A leucine, exposed on a helix with an arginine beside it, sat in the middle of this site. It belonged to the target, a GYD domain superfamily protein from the TACK group, and facing it was a 92-residue minibinder.

The target sequence: MYFVTLVKFRKKPSKEDFEEFDKLEKEFSKKGLKILQDLYTLGRYDNVMVIEAPDEKTVMSFLLRQSHVVATETLTAIPKEEARRLT

The starting binder: GLEDLGLTISEEEIYYVPLEDGEYEILITFKDLTDKETGFRFSFAALFVYDEDDDEPEIYYDFKNENGEVLDDEEVEEYADKLIDYAKSLVS

Computed backbone of the complex, before any changes:
């Protein structure tokens, strides 16, 4: 399944916060979580991720582990080709 | 329970997930919580991460409005401790 996660930083991420992110990404990759895009953005949000994962719960756990750094909003997403097949 | 807080709930979900190296986690979600007095609607999610060497889990949580945006601590101050305690009662 595909997800789009919109991120606002609650604080400026420290070096330790980035190290923890890297560690958690590695841990959750064993559960099938893959970050396909990871972009810093201007405007309303600070970061946007495109995530492939088995289910929403896996994404929620990944993001909750970082809830002291990030406030997130996650959208379930489908590729354009799949959207074209829906009636 | 939640009735003592003046809250109603539409859906409560509990997920148990084993991790490697003797760790495991429990994810609890309370969807469509409503304050009966004010009509304030929100959701709550809590993650309990257990290590076999420790008796107490690490606890991560957030509260979100109807639009899925995370609420500030001040907006949920009156509910937070009791909801966390209620969630703890479900996993113990």
């Amino acid at each position: 399944m595909y997800f789009v996660t919109l991120v606002k930083f609650r604080k400026k991420p420290s070096k330790e916060d980035f190290e923890e992110f890297d560690k958690l990404e590695k841990e959750f990759s064993k559960k099938g979580l893959k970050i396909l895009q990871d972009l810093y953005t201007l405007g309303r949000y600070d970061n946007v991720m495109v995530i492939e994962a088995p289910d929403e719960k896996t994404v929620m756990s990944f993001l909750l582990r970082q809830s002291h750094v990030v406030a997130t909003e996650t959208l379930t997403a489908i590729p354009k080709e799949e959207a074209r097949r829906l009636t | 329970g939640l009735e003592d807080l003046g809250l109603t709930i539409s859906e409560e979900e509990i997920y148990y997930v084993p991790l490697e190296d003797g760790e495991y986690e429990i994810l609890i979600t309370f969807k469509d919580l409503t304050d009966k007095e004010t009509g304030f609607r929100f959701s709550f999610a809590a993650l309990f991460v257990y290590d076999e060497d420790d008796d107490e889990p690490e606890i991560y949580y957030d509260f979100k409005n109807e639009n899925g945006e995370v609420l500030d601590d001040e907006e949920v101050e009156e509910y937070a401790d009791k909801l966390i305690d209620y969630a703890k009662s479900l996993v113990s």

Every structure and outcome here came from computation, and none was measured in an experiment.

That leucine was L64. The binder laid a sheet across it, with L47 and Y60 resting on target L64 and R65, and Y15 and L27 on target K57. Around the rim, binder glutamates paired with target K30, K31 and R44. Each new design was made from the running best and compared with it, beginning with this one.

The first design, Y15->F/E20->Q/L47->I/K64->L, was predicted to be very harmful. The model could no longer place the binder reliably, so the new contacts were unknown. Neutralizing E20 removed the charge that paired with target K30, and isoleucine, which branches nearer the backbone than leucine, may have fitted the helix poorly.

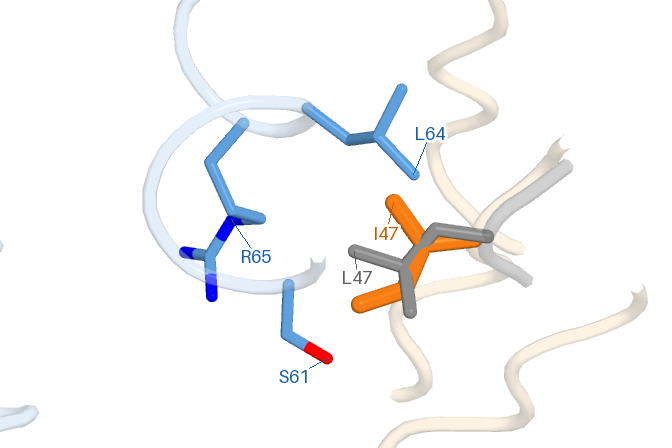
Binder L47->I, with the old side chain gray, the new one orange, and target S61, L64 and R65 blue. Only one of the repeated predictions is pictured each time, with dashes for its possible hydrogen bonds; the description keeps to bonds found in a majority of the models.

Next came V17->A/T29->I/Y60->Q/E69->D, also predicted to be very harmful. No dependable complex emerged. On the binder's fifth strand, Y60 had offered a broad ring to target L64 and R65, and glutamine was plausibly too slim and polar a substitute, though the other replacements could have contributed.

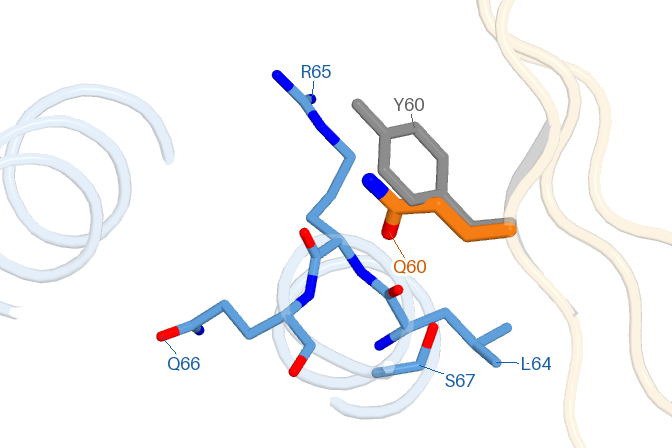
Binder Y60->Q, laid onto the earlier pose, with target L64, R65, Q66 and S67.

Y15->D/V17->D/L47->G/E69->Q was predicted to be harmful, and left the binder's position uncertain. L47, on the fourth strand, had covered target S61, L64 and R65. Glycine has no side chain to do that with, and it also tends to destabilize strands.

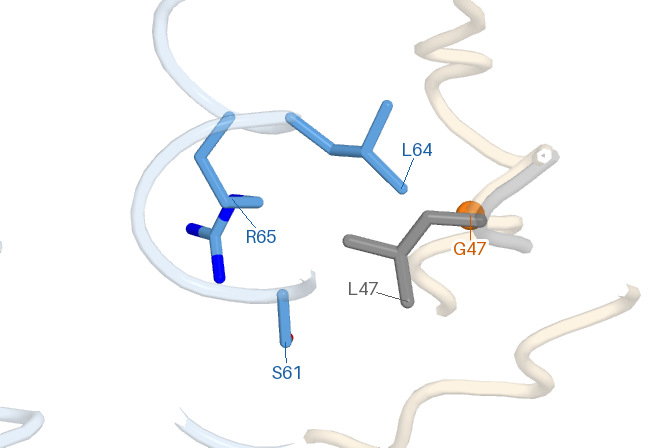
Binder L47->G opposite target S61, L64 and R65.

For E20->W/E25->Y, the prediction was severe harm. These glutamates, on the first two strands, had formed salt bridges with target K30 and K31. Aromatic rings brought bulk without a complementary charge, which may explain why no convincing arrangement was found.

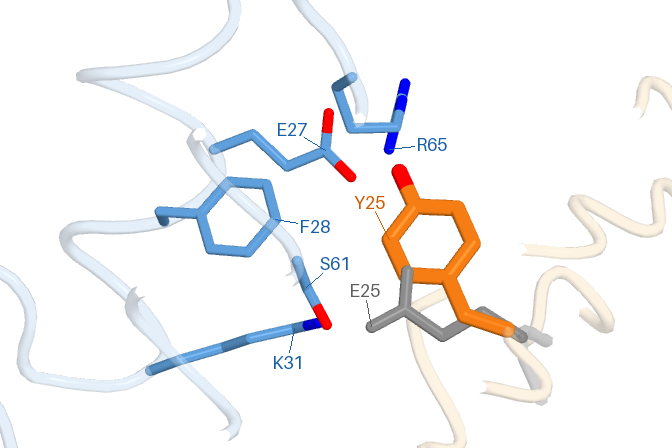
Binder E25->Y, overlaid on the earlier pose, with target E27, F28, K31, S61 and R65.

Y16->K/I59->T/D62->M/K64->N was predicted to be harmful. Yet M62 kept target L64 and reached T72, N64 preserved the hydrogen bond to the T72 backbone, and binder D73 gained a salt bridge with target R10. The contacts did not explain the loss; perhaps the replacements at 16 and 59, outside the interface, weakened the sheet.

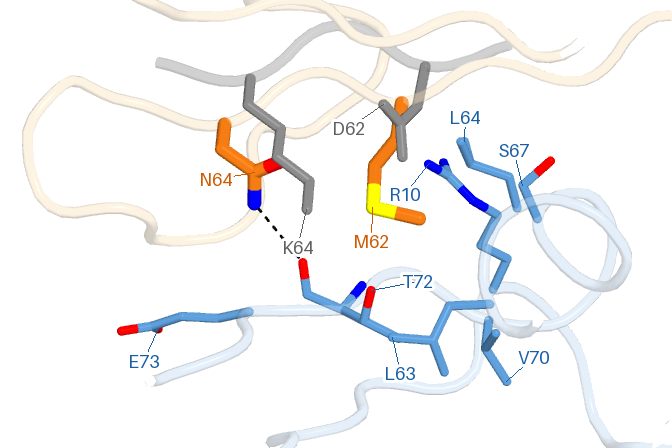
Binder D62->M/K64->N among target residues including R10, L64, S67 and T72.

A harmful prediction also followed D62->E/K64->Y/E69->D/V70->P. This stretch, running from the fifth strand into a loop, had touched target L64, T72, R44 and A71. Afterwards the docking was too uncertain to read, and no single replacement could be blamed.

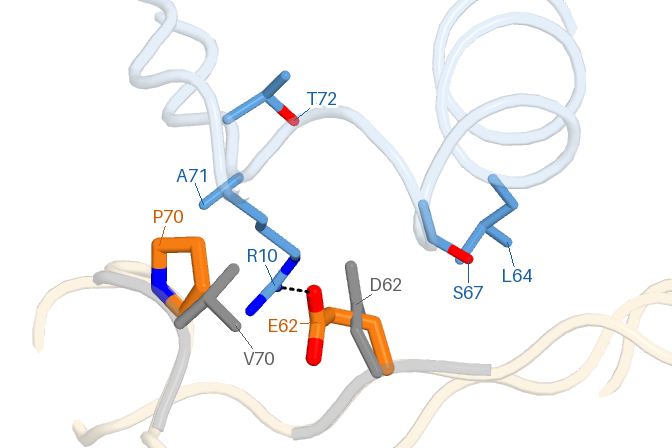
Binder V70->P and D62->E with target R10, L64, S67, A71 and T72.

L19->A/E20->D was predicted to be harmless, leaving matters about level. Both shortened first-strand side chains lost touch with the target, so the salt bridge to target K30 disappeared, as did binder E25's hydrogen bond to S61. Those contacts therefore seemed dispensable here. The starting design remained the running best.

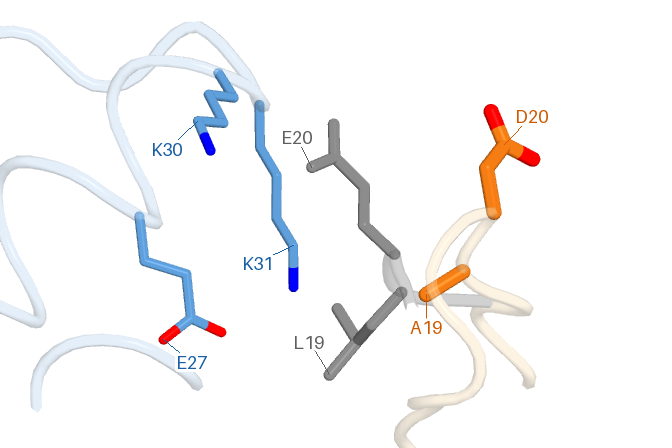
Binder L19->A/E20->D beside target E27, K30 and K31.

V17->I/L27->F/L47->A/E69->D came out as very harmful in the prediction, with no trustworthy placement. Binder L27 had lain against target K57 and M60, and L47 against the next turn of the helix. Enlarging one while shrinking the other may have made the hydrophobic surface uneven.

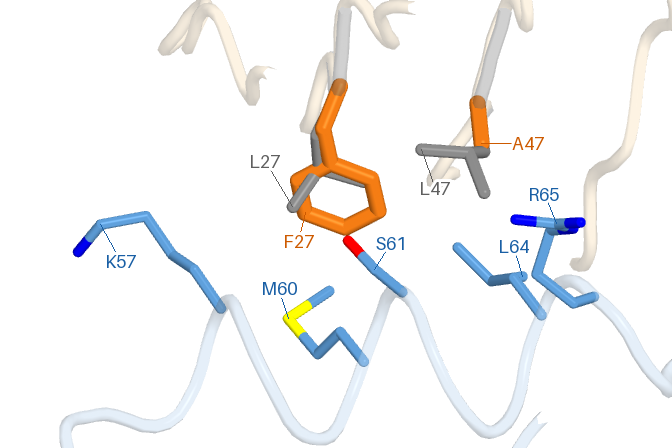
Binder L27->F and L47->A, set on the earlier pose, with target K57, M60, S61, L64 and R65.

T29->N/L47->H/D62->S/E69->R was likewise predicted to be very harmful. The new contacts could not be established, but a polar histidine had taken the place of the leucine against target L64. That was a reasonable suspect, although it had not changed alone.

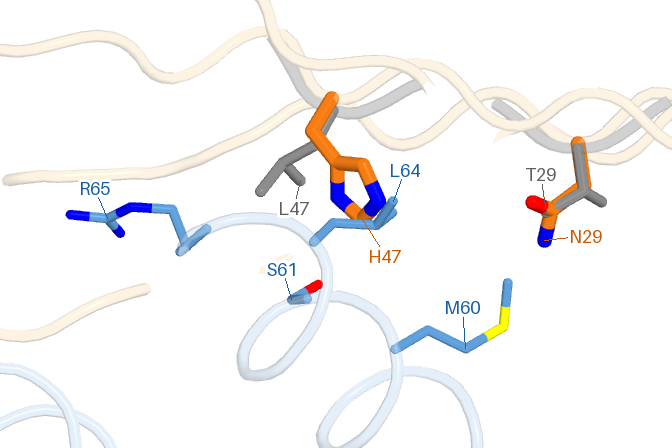
Binder L47->H and T29->N, superimposed on the earlier pose, with target M60, S61, L64 and R65.

E13->D/Y15->H/E69->R/V70->P was predicted to be helpful and became the running best. In the loop, E69 had paired with target R44 while sitting near the negative E73; arginine now made a salt bridge with E73 instead. P70 touched target T72 as well as A71. On the first strand, D13 gained a salt bridge with target K57, and H15 stayed against that lysine.

Elsewhere, binder A45 met target L64, D62 shifted from L64 to S67, and Y61 made a backbone hydrogen bond to S67. Better charge matching was a plausible cause, but R69 and P70 had each appeared in a losing design, so the credit belonged to the combination.

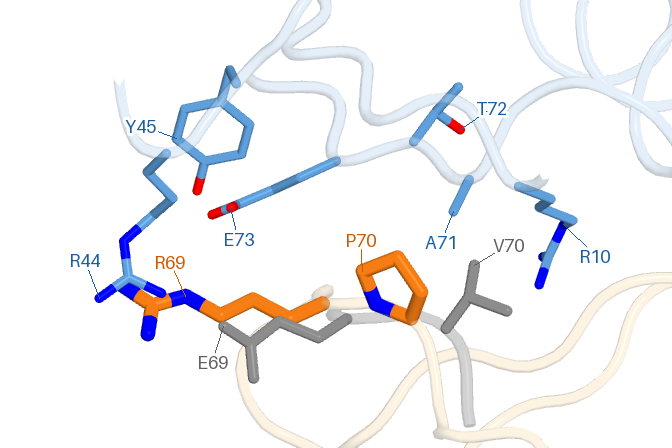
Binder E69->R and V70->P with target R10, R44, Y45, A71, T72 and E73.

On that new background, D13->E/E25->R/L27->A/G68->L was predicted to be very harmful, and the binder found no clear seat. D13 and L27 had both engaged target K57. Reversing the charge at 25 probably also turned attraction to target K31 into repulsion.

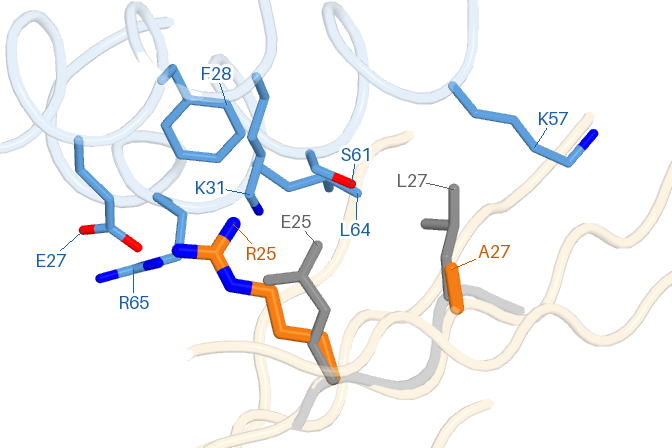
Binder E25->R and L27->A, laid onto the earlier pose, with target residues including K31, K57, S61 and R65.

The pair D62->E/E66->K was predicted to be harmful. Aspartate 62 had been pairing with target R10 and resting on S67, whereas glutamate only grazed L64 and T72, and binder K64 lost a hydrogen bond to T72. Position 66 made no lasting contact either way, which suggested that the acid's length mattered.

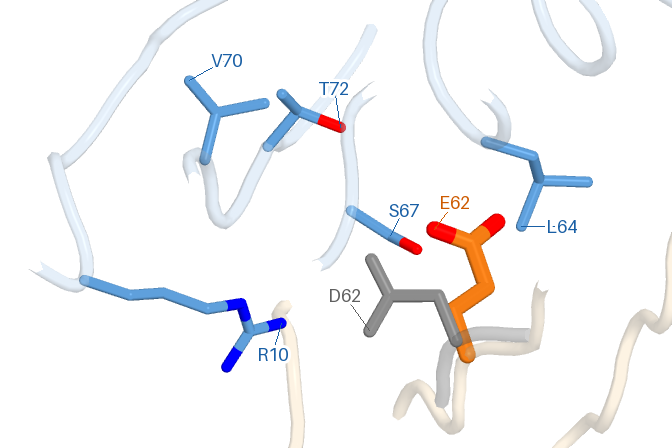
Binder D62->E near target R10, L64, S67, V70 and T72.

With D62->S/G68->D, the predicted harm was large and the complex poorly defined. Serine could not supply a charge for target R10. Aspartate at 68 may also have constrained the loop or been repelled by target E73, which the glycine had brushed.

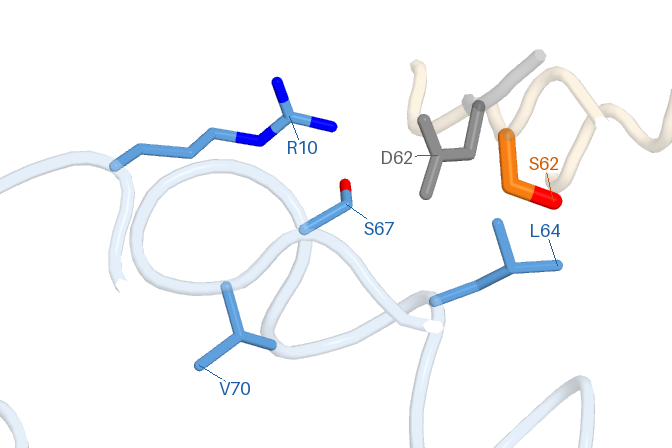
Binder D62->S with target R10, L64, S67 and V70.

K64->T/R69->N was predicted to be very harmful, and here the changes were visible. Threonine lost the lysine's hydrogen bonds to target T72. Asparagine traded the salt bridge with target E73 for a hydrogen bond to K8, and binder P70 came away from T72. The new bond apparently could not compensate.

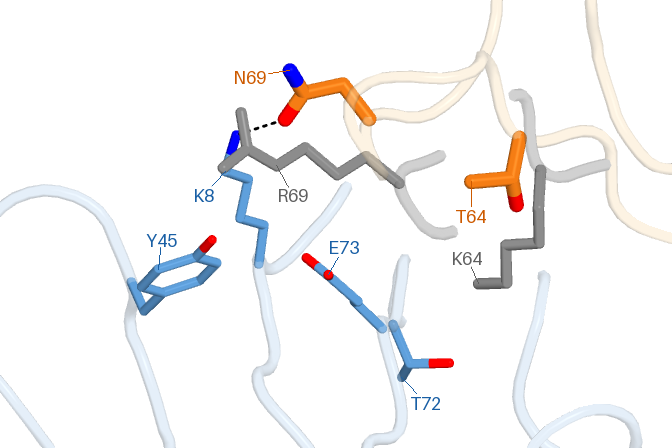
Binder K64->T/R69->N facing target K8, Y45, T72 and E73.

D13->Y/E25->I/N67->T/G68->Y drew a very harmful prediction too, without a credible binding geometry. It removed the acids paired with target K57 and K31, and put a large ring into the loop near target T72 and E73. Either lost attraction or crowding could have been responsible.

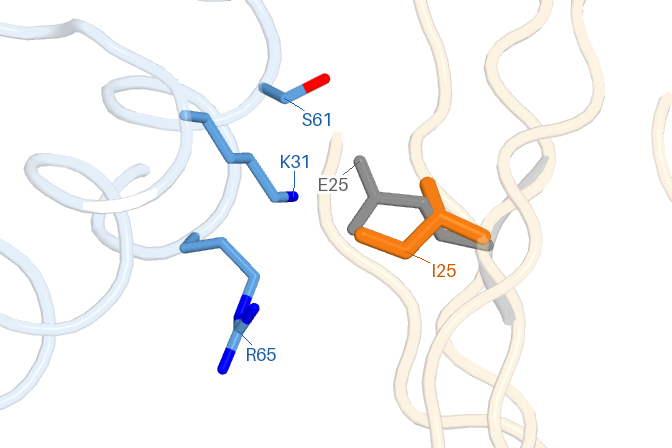
Binder E25->I, placed on the earlier pose, with target K31, S61 and R65.

E20->D/L27->T/A45->Y/Y60->H was predicted to be very harmful, leaving the interface unresolved. Binder A45 and Y60 had both leaned on target L64. Tyrosine may have been too large for the alanine's space, while histidine and threonine offered less hydrophobic surface than the residues they replaced.

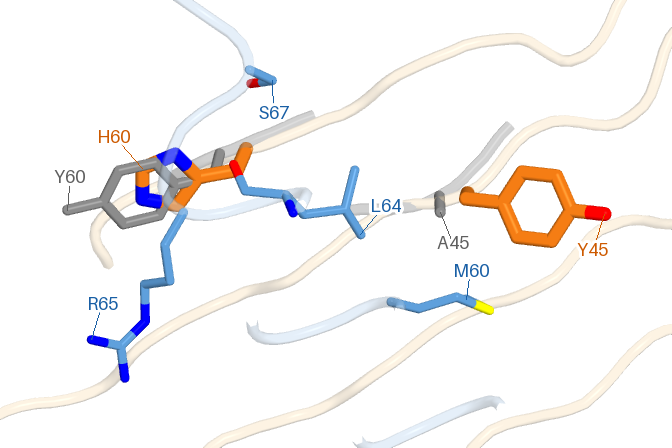
Binder Y60->H and A45->Y with target M60, L64, R65 and S67.

Then came I9->V/E23->R/L33->M/K88->F, which was predicted to be helpful and was carried forward whole. None of the old residues had held a steady contact with the target. Among the new ones, only R23 on the second strand reached it, just brushing target E27. Those charges were complementary, but so faint a contact left the gain largely unexplained.

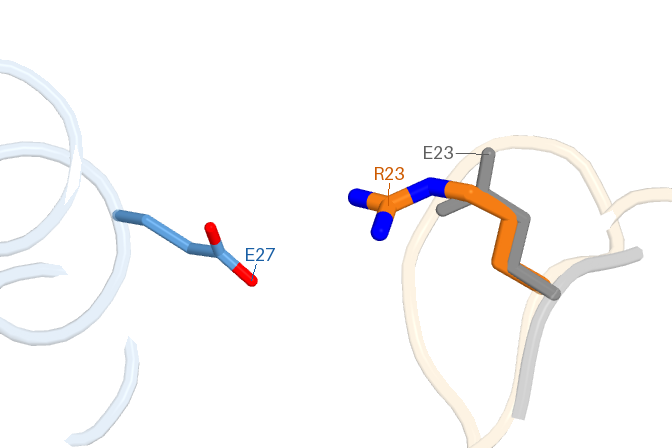
Binder E23->R beside target E27.

For E25->K/K31->L/A46->Y/L47->I, the predicted effect was very harmful, and the binder's orientation was in doubt. A lysine now stood where glutamate had engaged the target's K31 and S61, inviting repulsion. Isoleucine at 47 may again have disturbed the fit around target L64.

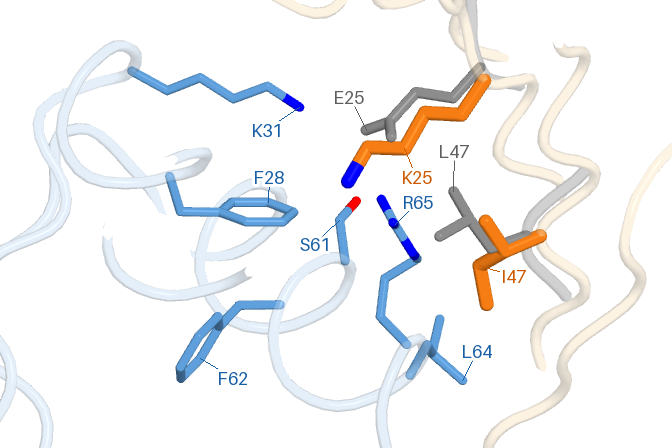
Binder E25->K and L47->I, overlaid on the earlier pose, with target residues including K31, S61, L64 and R65.

H15->D/V17->S was predicted to be helpful and became the running best. Aspartate kept the histidine's contact with target K57 and added a salt bridge. S17, like the valine, only skimmed target K31, while binder V49 settled against target R65. The added charge pair seemed the likeliest reason. Aspartate at 15 had appeared in an earlier losing design, but that one had also stripped away L47.

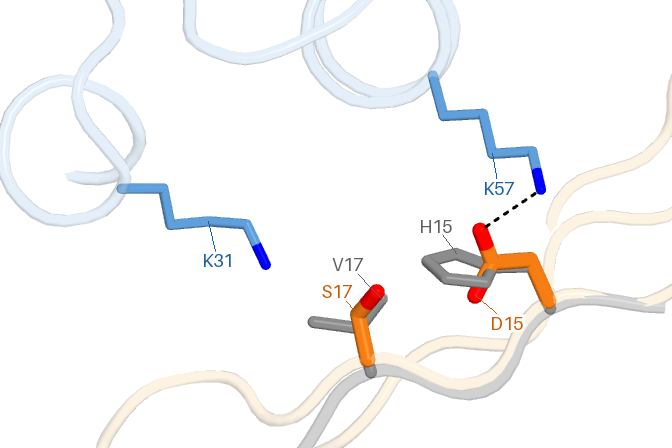
Binder H15->D/V17->S with target K31 and K57.

That design was the best overall, and was predicted to be far better than the start. It carried I9->V/E13->D/Y15->D/V17->S/E23->R/L33->M/E69->R/V70->P/K88->F.

Its sequence: GLEDLGLTVSEEDIDYSPLEDGRYEILITFKDMTDKETGFRFSFAALFVYDEDDDEPEIYYDFKNENGRPLDDEEVEEYADKLIDYAFSLVS

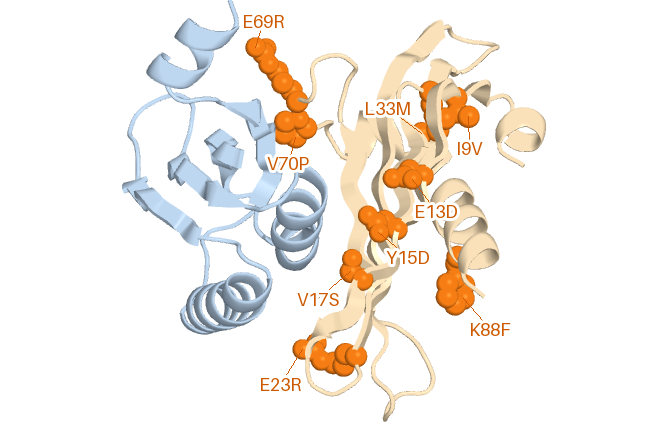
The whole final complex, with the target pale blue, the binder pale orange, and side chains that differ from the start as orange spheres.

So what did this target want? At the centre, the predictions favored a hydrophobic sheet face against target L64 and R65: a small A45, a leucine at 47 and an aromatic Y60, with L27 and V49 alongside. Around it they favored matched charges, with short acids at binder 13 and 15 for target K57, aspartate at 62 for R10, and arginine at 69 for E73. Binder R23 also paired with target E27 in the final model, while K64 and P70 held the target strand at T72.

The predictions disfavored designs that reshaped the central patch, lengthened or neutralized D62, or replaced binder E25, K64 or G68, whereas the salt bridge to target K30 appeared optional. Because the replacements always came in groups, each of these preferences remained an inference. Together they favored keeping the hydrophobic centre intact and tuning charge and side-chain length around its rim.